Q: What are the starting sequences?

A: The target is blasticidin-S deaminase: MSPDDAALIEAATATLARHYRPLWHTIAAAIRGRDGRIWTGLHLGATVGRLSICAEAVALGRAILEGDGAIDTMVAVRHPKPDEAERTPAVVSPCGACREMILDFDPTAHVIVPSADGSGLRRVPATLLLPVPYRR

The binder is a nanobody: EVQLVESGGGVVQPGGSLRLSCAASGSISDFLLMAWYRQAPGKQRELVALILSSGRTDSADSVKGRFTISRVNAKDTVYLQMNSLRPEDTALYYCYMIELRGTGLPGYWGQGTLVTVSS

A model of the two together, with the target as the first chain:
Amino acid sequence: MSPDDAALIEAATATLARHYRPLWHTIAAAIRGRDGRIWTGLHLGATVGRLSICAEAVALGRAILEGDGAIDTMVAVRHPKPDEAERTPAVVSPCGACREMILDFDPTAHVIVPSADGSGLRRVPATLLLPVPYRR
Amino acid sequence: EVQLVESGGGVVQPGGSLRLSCAASGSISDFLLMAWYRQAPGKQRELVALILSSGRTDSADSVKGRFTISRVNAKDTVYLQMNSLRPEDTALYYCYMIELRGTGLPGYWGQGTLVTVSS
Repeated sequence: MSPDDAALIEAATATLARHYRPLWHTIAAAIRGRDGRIWTGLHLGATVGRLSICAEAVALGRAILEGDGAIDTMVAVRHPKPDEAERTPAVVSPCGACREMILDFDPTAHVIVPSADGSGLRRVPATLLLPVPYRR
Repeated sequence: EVQLVESGGGVVQPGGSLRLSCAASGSISDFLLMAWYRQAPGKQRELVALILSSGRTDSADSVKGRFTISRVNAKDTVYLQMNSLRPEDTALYYCYMIELRGTGLPGYWGQGTLVTVSS
């Protein structure tokens, strides 16, 4: 784990610790741009589920508005729901919609995700997570 | 697995001070984030203050300027200094830490220490 990747996970984790609210703010994301600056975002829950906004999209919006708009590395951390047996936050992979969004905005992006073999976290190219994206 | 033990809770009058301690069974220099949470009866657990591995701190708006989180790595202990206590600060206070272990992010909770602010 590089120091830069640890700092990114720390930023997402602190954002979630600060803002977690069951149903409404259950995931935080962090993006490191090409210039090394870090932008955070928070999941926006909604009564109508399809109106919910992924934390990754919120973080990306900040990176575009205030930073260089690049996704050098992205990470998301999720807090368990109150009725789940697990009580600790964890790094999660981006959902399919966020994988499309990441590649739309930065085809060279990397994402920190749980490894498939259960050994921990890996920083992987976003193209590995969505090798055949939707194209028009 | 890391165990966290809180201490320092008690009964105090409004305007008083208390210092909570959270002793870890392992080195706290390996933790990504250390925090204090509190839970009043009938309410959800809420963040009070956090300290990052970098040493940066943050706190909830309701306690800003009154509560200070700190750590002493040599003692594997995190502290919460609580000043100017108010009746609404009455709660069970929990220590929480997230470890960066290899590529995993295990988190740990203490059992809590009770703080009662009453005349």

Numbering runs sequentially along each chain, with no antibody scheme. All structures and binding effects here are model predictions, not experimental findings.

Q: Where does the nanobody sit?

A: Mostly along a helix near the target's N-terminus. Binder Leu32 and Leu33 in CDR1, with Leu50 and Leu52 in CDR2, cover target Ile9, Glu10, Thr13 and Ala14. Binder Ser53 hydrogen-bonds to target Glu10, while binder Asp58 and Asp61 form salt bridges with target Arg18. CDR3 reaches the target's Ser119 to Leu121 stretch.

Q: What does L52R do in CDR2?

A: It is predicted to weaken binding. Leu52 rests against target Glu10, so arginine might seem a natural partner, but the variant cannot be placed reliably. The long side chain may fit poorly here. The starting sequence remains the working design.

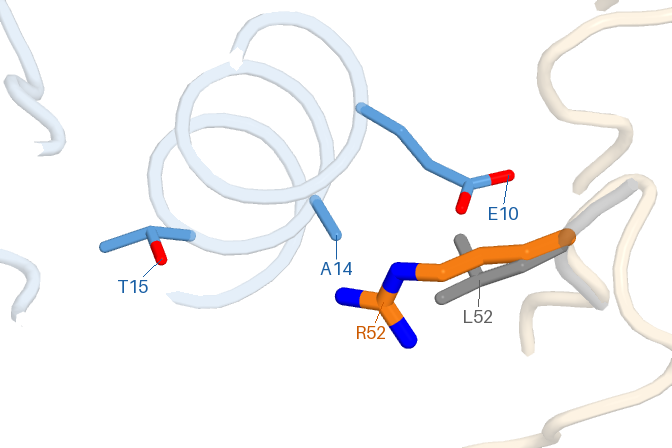
L52R is overlaid on the earlier pose, with the old side chain gray, the new one orange, and target Glu10, Ala14 and Thr15 blue. The close-ups each come from a single predicted structure, whose polar contacts are dashed; the text follows the consensus of the predictions, so the two can differ.

Q: And L32W/L52I/Y96M?

A: The calculation disfavors it, so it is dropped. The two leucines touch target Glu10, Leu32 also meets target Ile9, and Tyr96 in CDR3 grazes target Pro89. No dependable pose emerges afterward. Tryptophan could crowd the helix, but no single swap can be blamed.

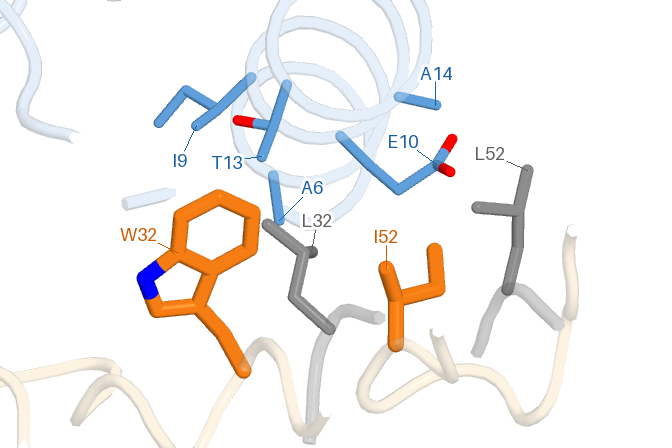
L32W/L52I is shown beside target Ile9, Glu10, Thr13 and Ala14.

Q: What about G107E in CDR3?

A: Predicted affinity rises, and this becomes the working design. Gly107 only brushes target Thr88, whereas glutamate lies against target Pro89, perhaps helping through its added surface. The pose also shifts: binder Leu32 gains target Thr13, binder Leu100 reaches target Met1, and binder Tyr37 hydrogen-bonds to the target's Ala17 backbone. Losses include binder Asp61's salt bridge and Ser53's backbone hydrogen bond.

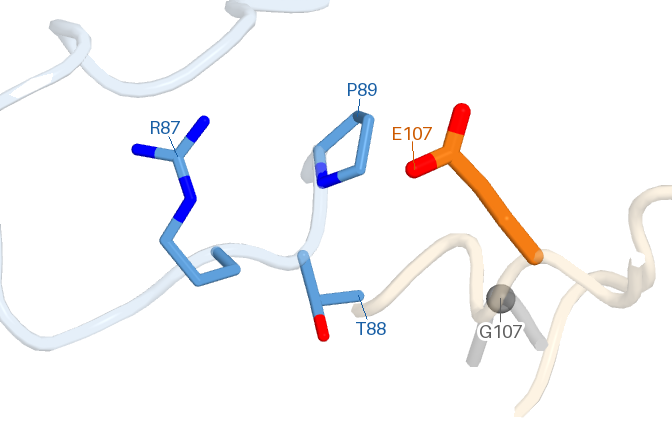
G107E is shown with target Arg87, Thr88 and Pro89.

Q: How does L32F/D58K fare?

A: It gives a predicted loss and is set aside. In a shifted pose, Phe32 meets target Met1, Ala6 and Ile9 instead of Glu10 and Thr13. Position 58 trades its salt bridge to target Arg18 for one to Asp4, and binder Leu33 leaves the helix. The charge reversal may help displace the binder, though its effect is not isolated.

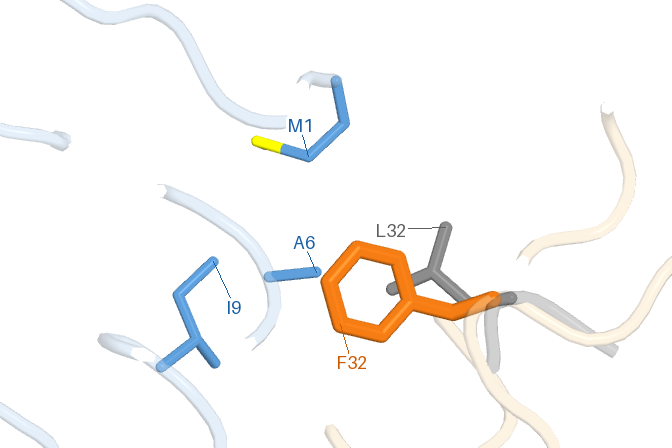
L32F appears near target Met1, Ala6 and Ile9, with the old binder overlaid on the new pose.

Q: What happens with L33N/L52F/L100Q?

A: Predicted affinity falls sharply, so the working design stays. These leucines, one per CDR, cover target Thr13 and Ala14, Glu10, and Met1 and Leu121, respectively. The variant has no trustworthy pose. Polar amides at 33 and 100 plausibly sacrifice hydrophobic contact.

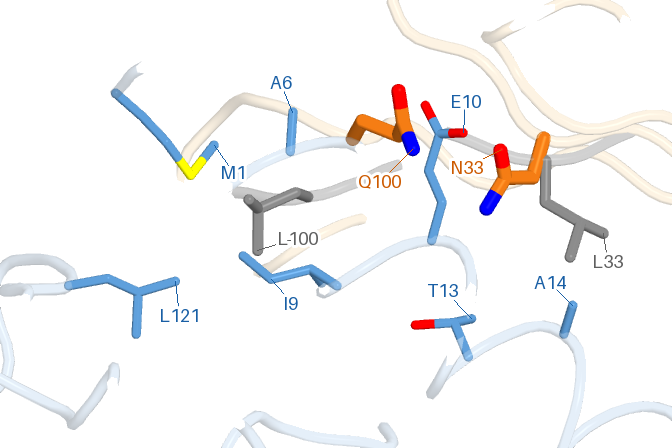
L100Q and L33N are overlaid on the earlier pose near target Met1, Thr13, Ala14 and Leu121.

Q: And L32Y/S54P?

A: This step is strongly disfavored by the calculation and is discarded. Leu32 sits against target Glu10 and Thr13, and Ser54 in CDR2 skims that glutamate. Their replacements cannot be positioned with confidence. Tyrosine may be too bulky, or proline, which restricts the backbone and lacks an amide hydrogen, may distort CDR2.

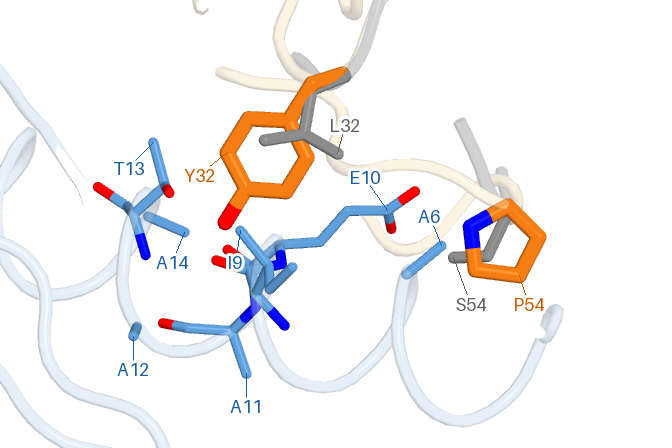
L32Y/S54P is overlaid on the earlier pose near target Ile9, Glu10 and Thr13.

Q: What does L32I/L52E/T103A do?

A: It is predicted to strengthen binding, and all three swaps carry forward. Ile32 retains target Glu10 and Thr13. Glu52 adds contact with target Ala14, despite lying near the like charge of target Glu10. In CDR3, Ala103 gives up target Gly120 and Leu121 but keeps Pro114 and a backbone hydrogen bond to Val91, which needs no threonine side chain. These contacts do not clearly explain the gain.

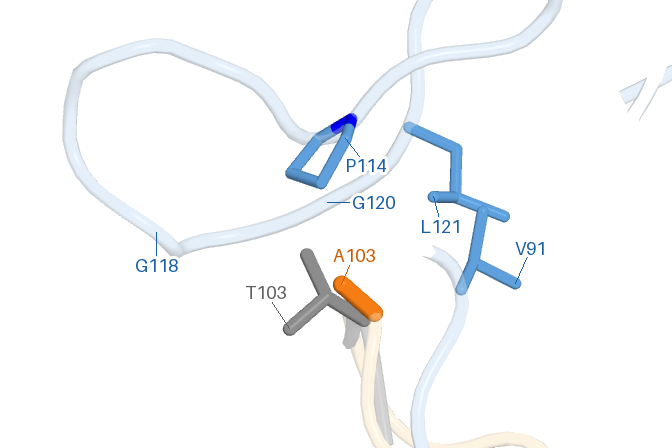
T103A is shown with target Val91, Pro114, Gly120 and Leu121.

Q: What about L50K/E52H/D58G, all in CDR2?

A: The result is a large predicted loss, and none is kept. Beforehand, Leu50 touches target Ala14, Glu52 touches target Glu10 and Ala14, and Asp58 pairs with target Arg18. Afterward, the binding geometry is uncertain. Glycine cannot form that salt bridge, and lysine brings charge to a nonpolar contact, so either could contribute.

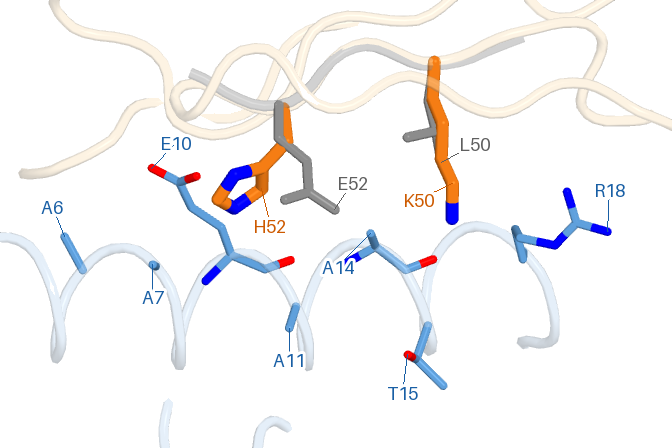
E52H and L50K are overlaid on the earlier pose near target Glu10, Ala14 and Arg18.

Q: And S53K in the same loop?

A: The calculation favors it, and it joins the working design. Ser53's hydrogen bond to target Glu10 disappears and lysine makes only glancing contact, but binder Ser54 gains a hydrogen bond to that glutamate. The positive charge may also ease repulsion between binder Glu52 and target Glu10.

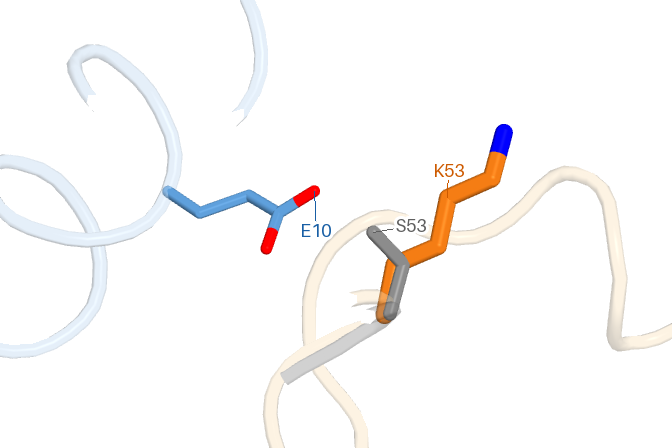
S53K is shown beside target Glu10.

Q: How does D30G/T57I/G104K turn out?

A: It is predicted to be advantageous and is adopted. Positions 30 in CDR1 and 57 in CDR2 have no lasting target contact before or after. In CDR3, Gly104 lightly touches target Pro89 and Ala90, while Lys104 settles against target Thr88. Binder Leu33 also gains contact with target Thr13. The lysine is a plausible contributor, but the credit cannot be divided.

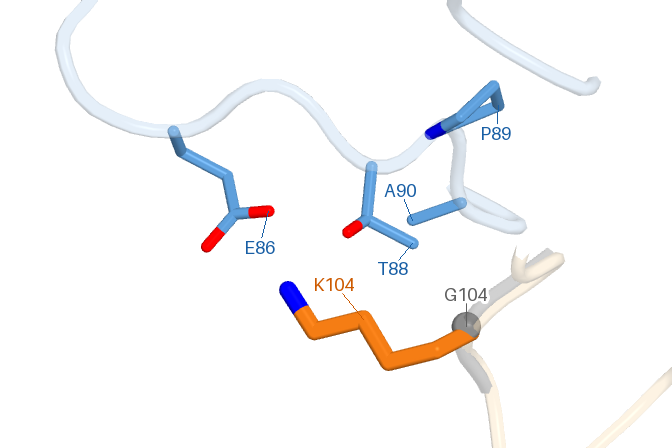
G104K is shown with target Glu86, Thr88, Pro89 and Ala90.

Q: What does E99L do in CDR3?

A: Predicted affinity is essentially unchanged, so the working design keeps Glu99. Neither side chain engages the target steadily, which may explain the tolerance, although binder Leu50 loses contact with target Ala14.

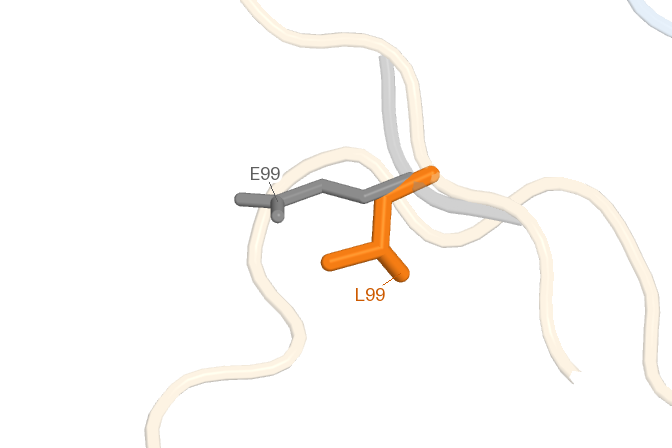
E99L is shown with no target residue close enough to draw.

Q: And D58E/G102L/L105Y?

A: This combination is predicted to be severely damaging and is dropped. Asp58 pairs with target Arg18. In CDR3, Gly102 skirts target Ser119 to Leu121, and Leu105 nestles against target Val77, Pro89 and Ala90, with a backbone hydrogen bond to that proline. No reliable pose remains. Every swap enlarges a residue, so crowding is a possible cause.

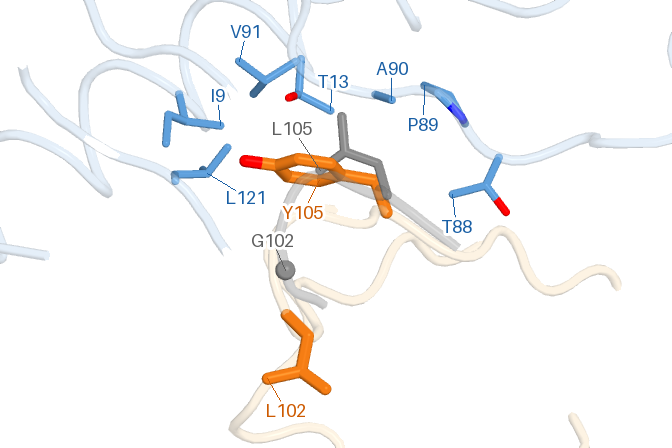
L105Y and G102L are shown near target Pro89, Ala90, Val91 and Leu121.

Q: What about S54R/K104L/L105Y?

A: Predicted affinity falls, leaving the working design as it is. Arg54 touches target Ala7 and Glu10 and keeps the backbone hydrogen bond to the latter, but loses serine's side-chain bond. Leu104 adds target Ala90 to Thr88. Tyr105 keeps leucine's contacts, reaches target Thr13 and hydrogen-bonds to the target's Arg78 backbone. However, binder Leu33 and Ile98 lose target Thr13, and binder Glu107 moves from target Pro89 to His79. The new contacts may come at the expense of more useful ones.

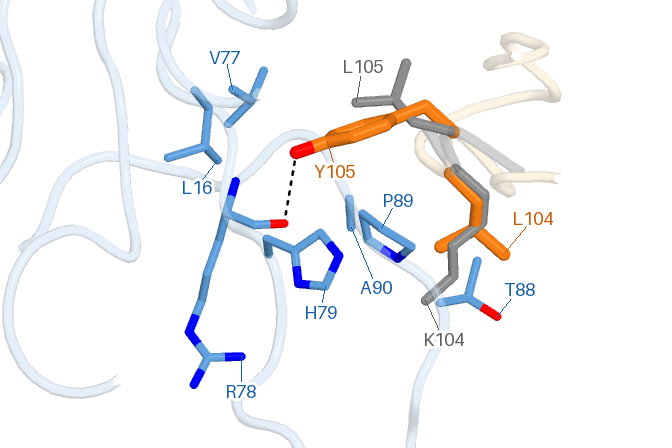
L105Y and K104L are shown with target Val77, Arg78, Thr88, Pro89 and Ala90.

Q: What happens with F31L/E99L?

A: It brings a predicted gain, and both swaps are kept. Neither position holds a steady target contact before or after, and binder Tyr37 loses its hydrogen bond to target Ala17, so contacts offer no explanation. Since E99L alone is neutral in the same design, F31L in CDR1 appears to matter, by itself or together with it.

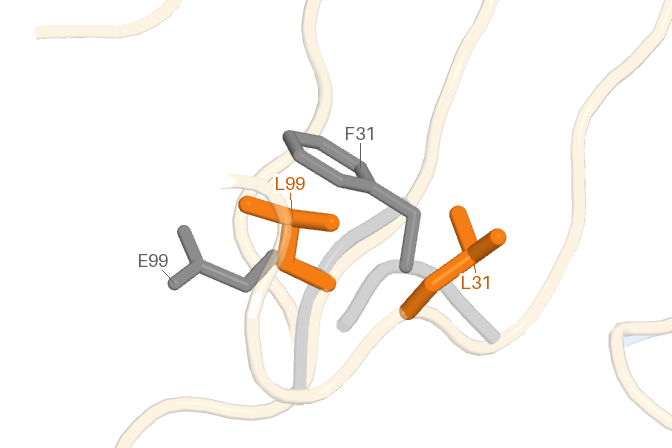
F31L/E99L is shown with no target residue near enough to draw.

Q: And L33F/E52L?

A: The pair is predicted to weaken binding and is not adopted. Phe33 adds target Ala17 to Thr13 and Ala14. Leu52 removes the like charge beside target Glu10 but loses target Ala14, and binder Arg56 loses its hydrogen bond to the target's Ala7 backbone. Those losses may outweigh the apparent benefits.

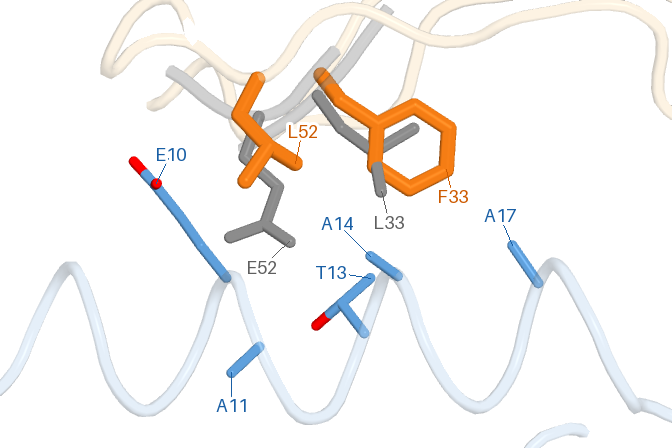
L33F/E52L is shown with target Glu10, Thr13, Ala14 and Ala17.

Q: Which design comes out best overall?

A: The one carrying D30G/F31L/L32I/L52E/S53K/T57I/E99L/T103A/G104K/G107E. The calculation strongly favors it over the start and models its interface confidently.

Its sequence is: EVQLVESGGGVVQPGGSLRLSCAASGSISGLILMAWYRQAPGKQRELVALIEKSGRIDSADSVKGRFTISRVNAKDTVYLQMNSLRPEDTALYYCYMILLRGAKLPEYWGQGTLVTVSS

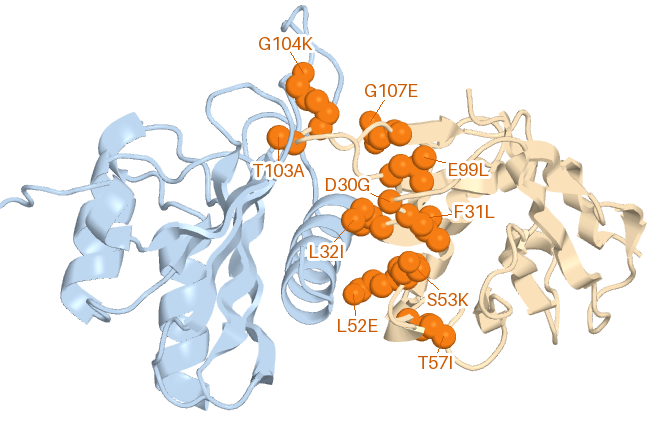
The final complex shows the target in pale blue and the binder in pale orange, with changed side chains as orange spheres.

Q: What does this target want from a binder?

A: Along the target helix, the predictions favor medium-sized aliphatic side chains: binder Ile32, Leu33 and Leu50 over target Glu10, Thr13 and Ala14. They also favor binder Ser54 hydrogen-bonding to target Glu10, with binder Glu52 and Lys53 alongside, and binder Asp58 pairing with target Arg18.

In CDR3, the favored design uses Ala103 and Leu105 for backbone hydrogen bonds to target Val91 and Pro89. Binder Leu100 covers target Met1 and Leu121, binder Glu107 rests on target Pro89, and binder Lys104 forms a salt bridge with target Glu86 in the final model.

The predictions argue against arginine at binder position 52. More tentatively, because these swaps come in groups, they discourage aromatics at 32, 33 and 105, polar replacements for the leucines at 33, 50 and 100, and replacing Ser54 or Asp58.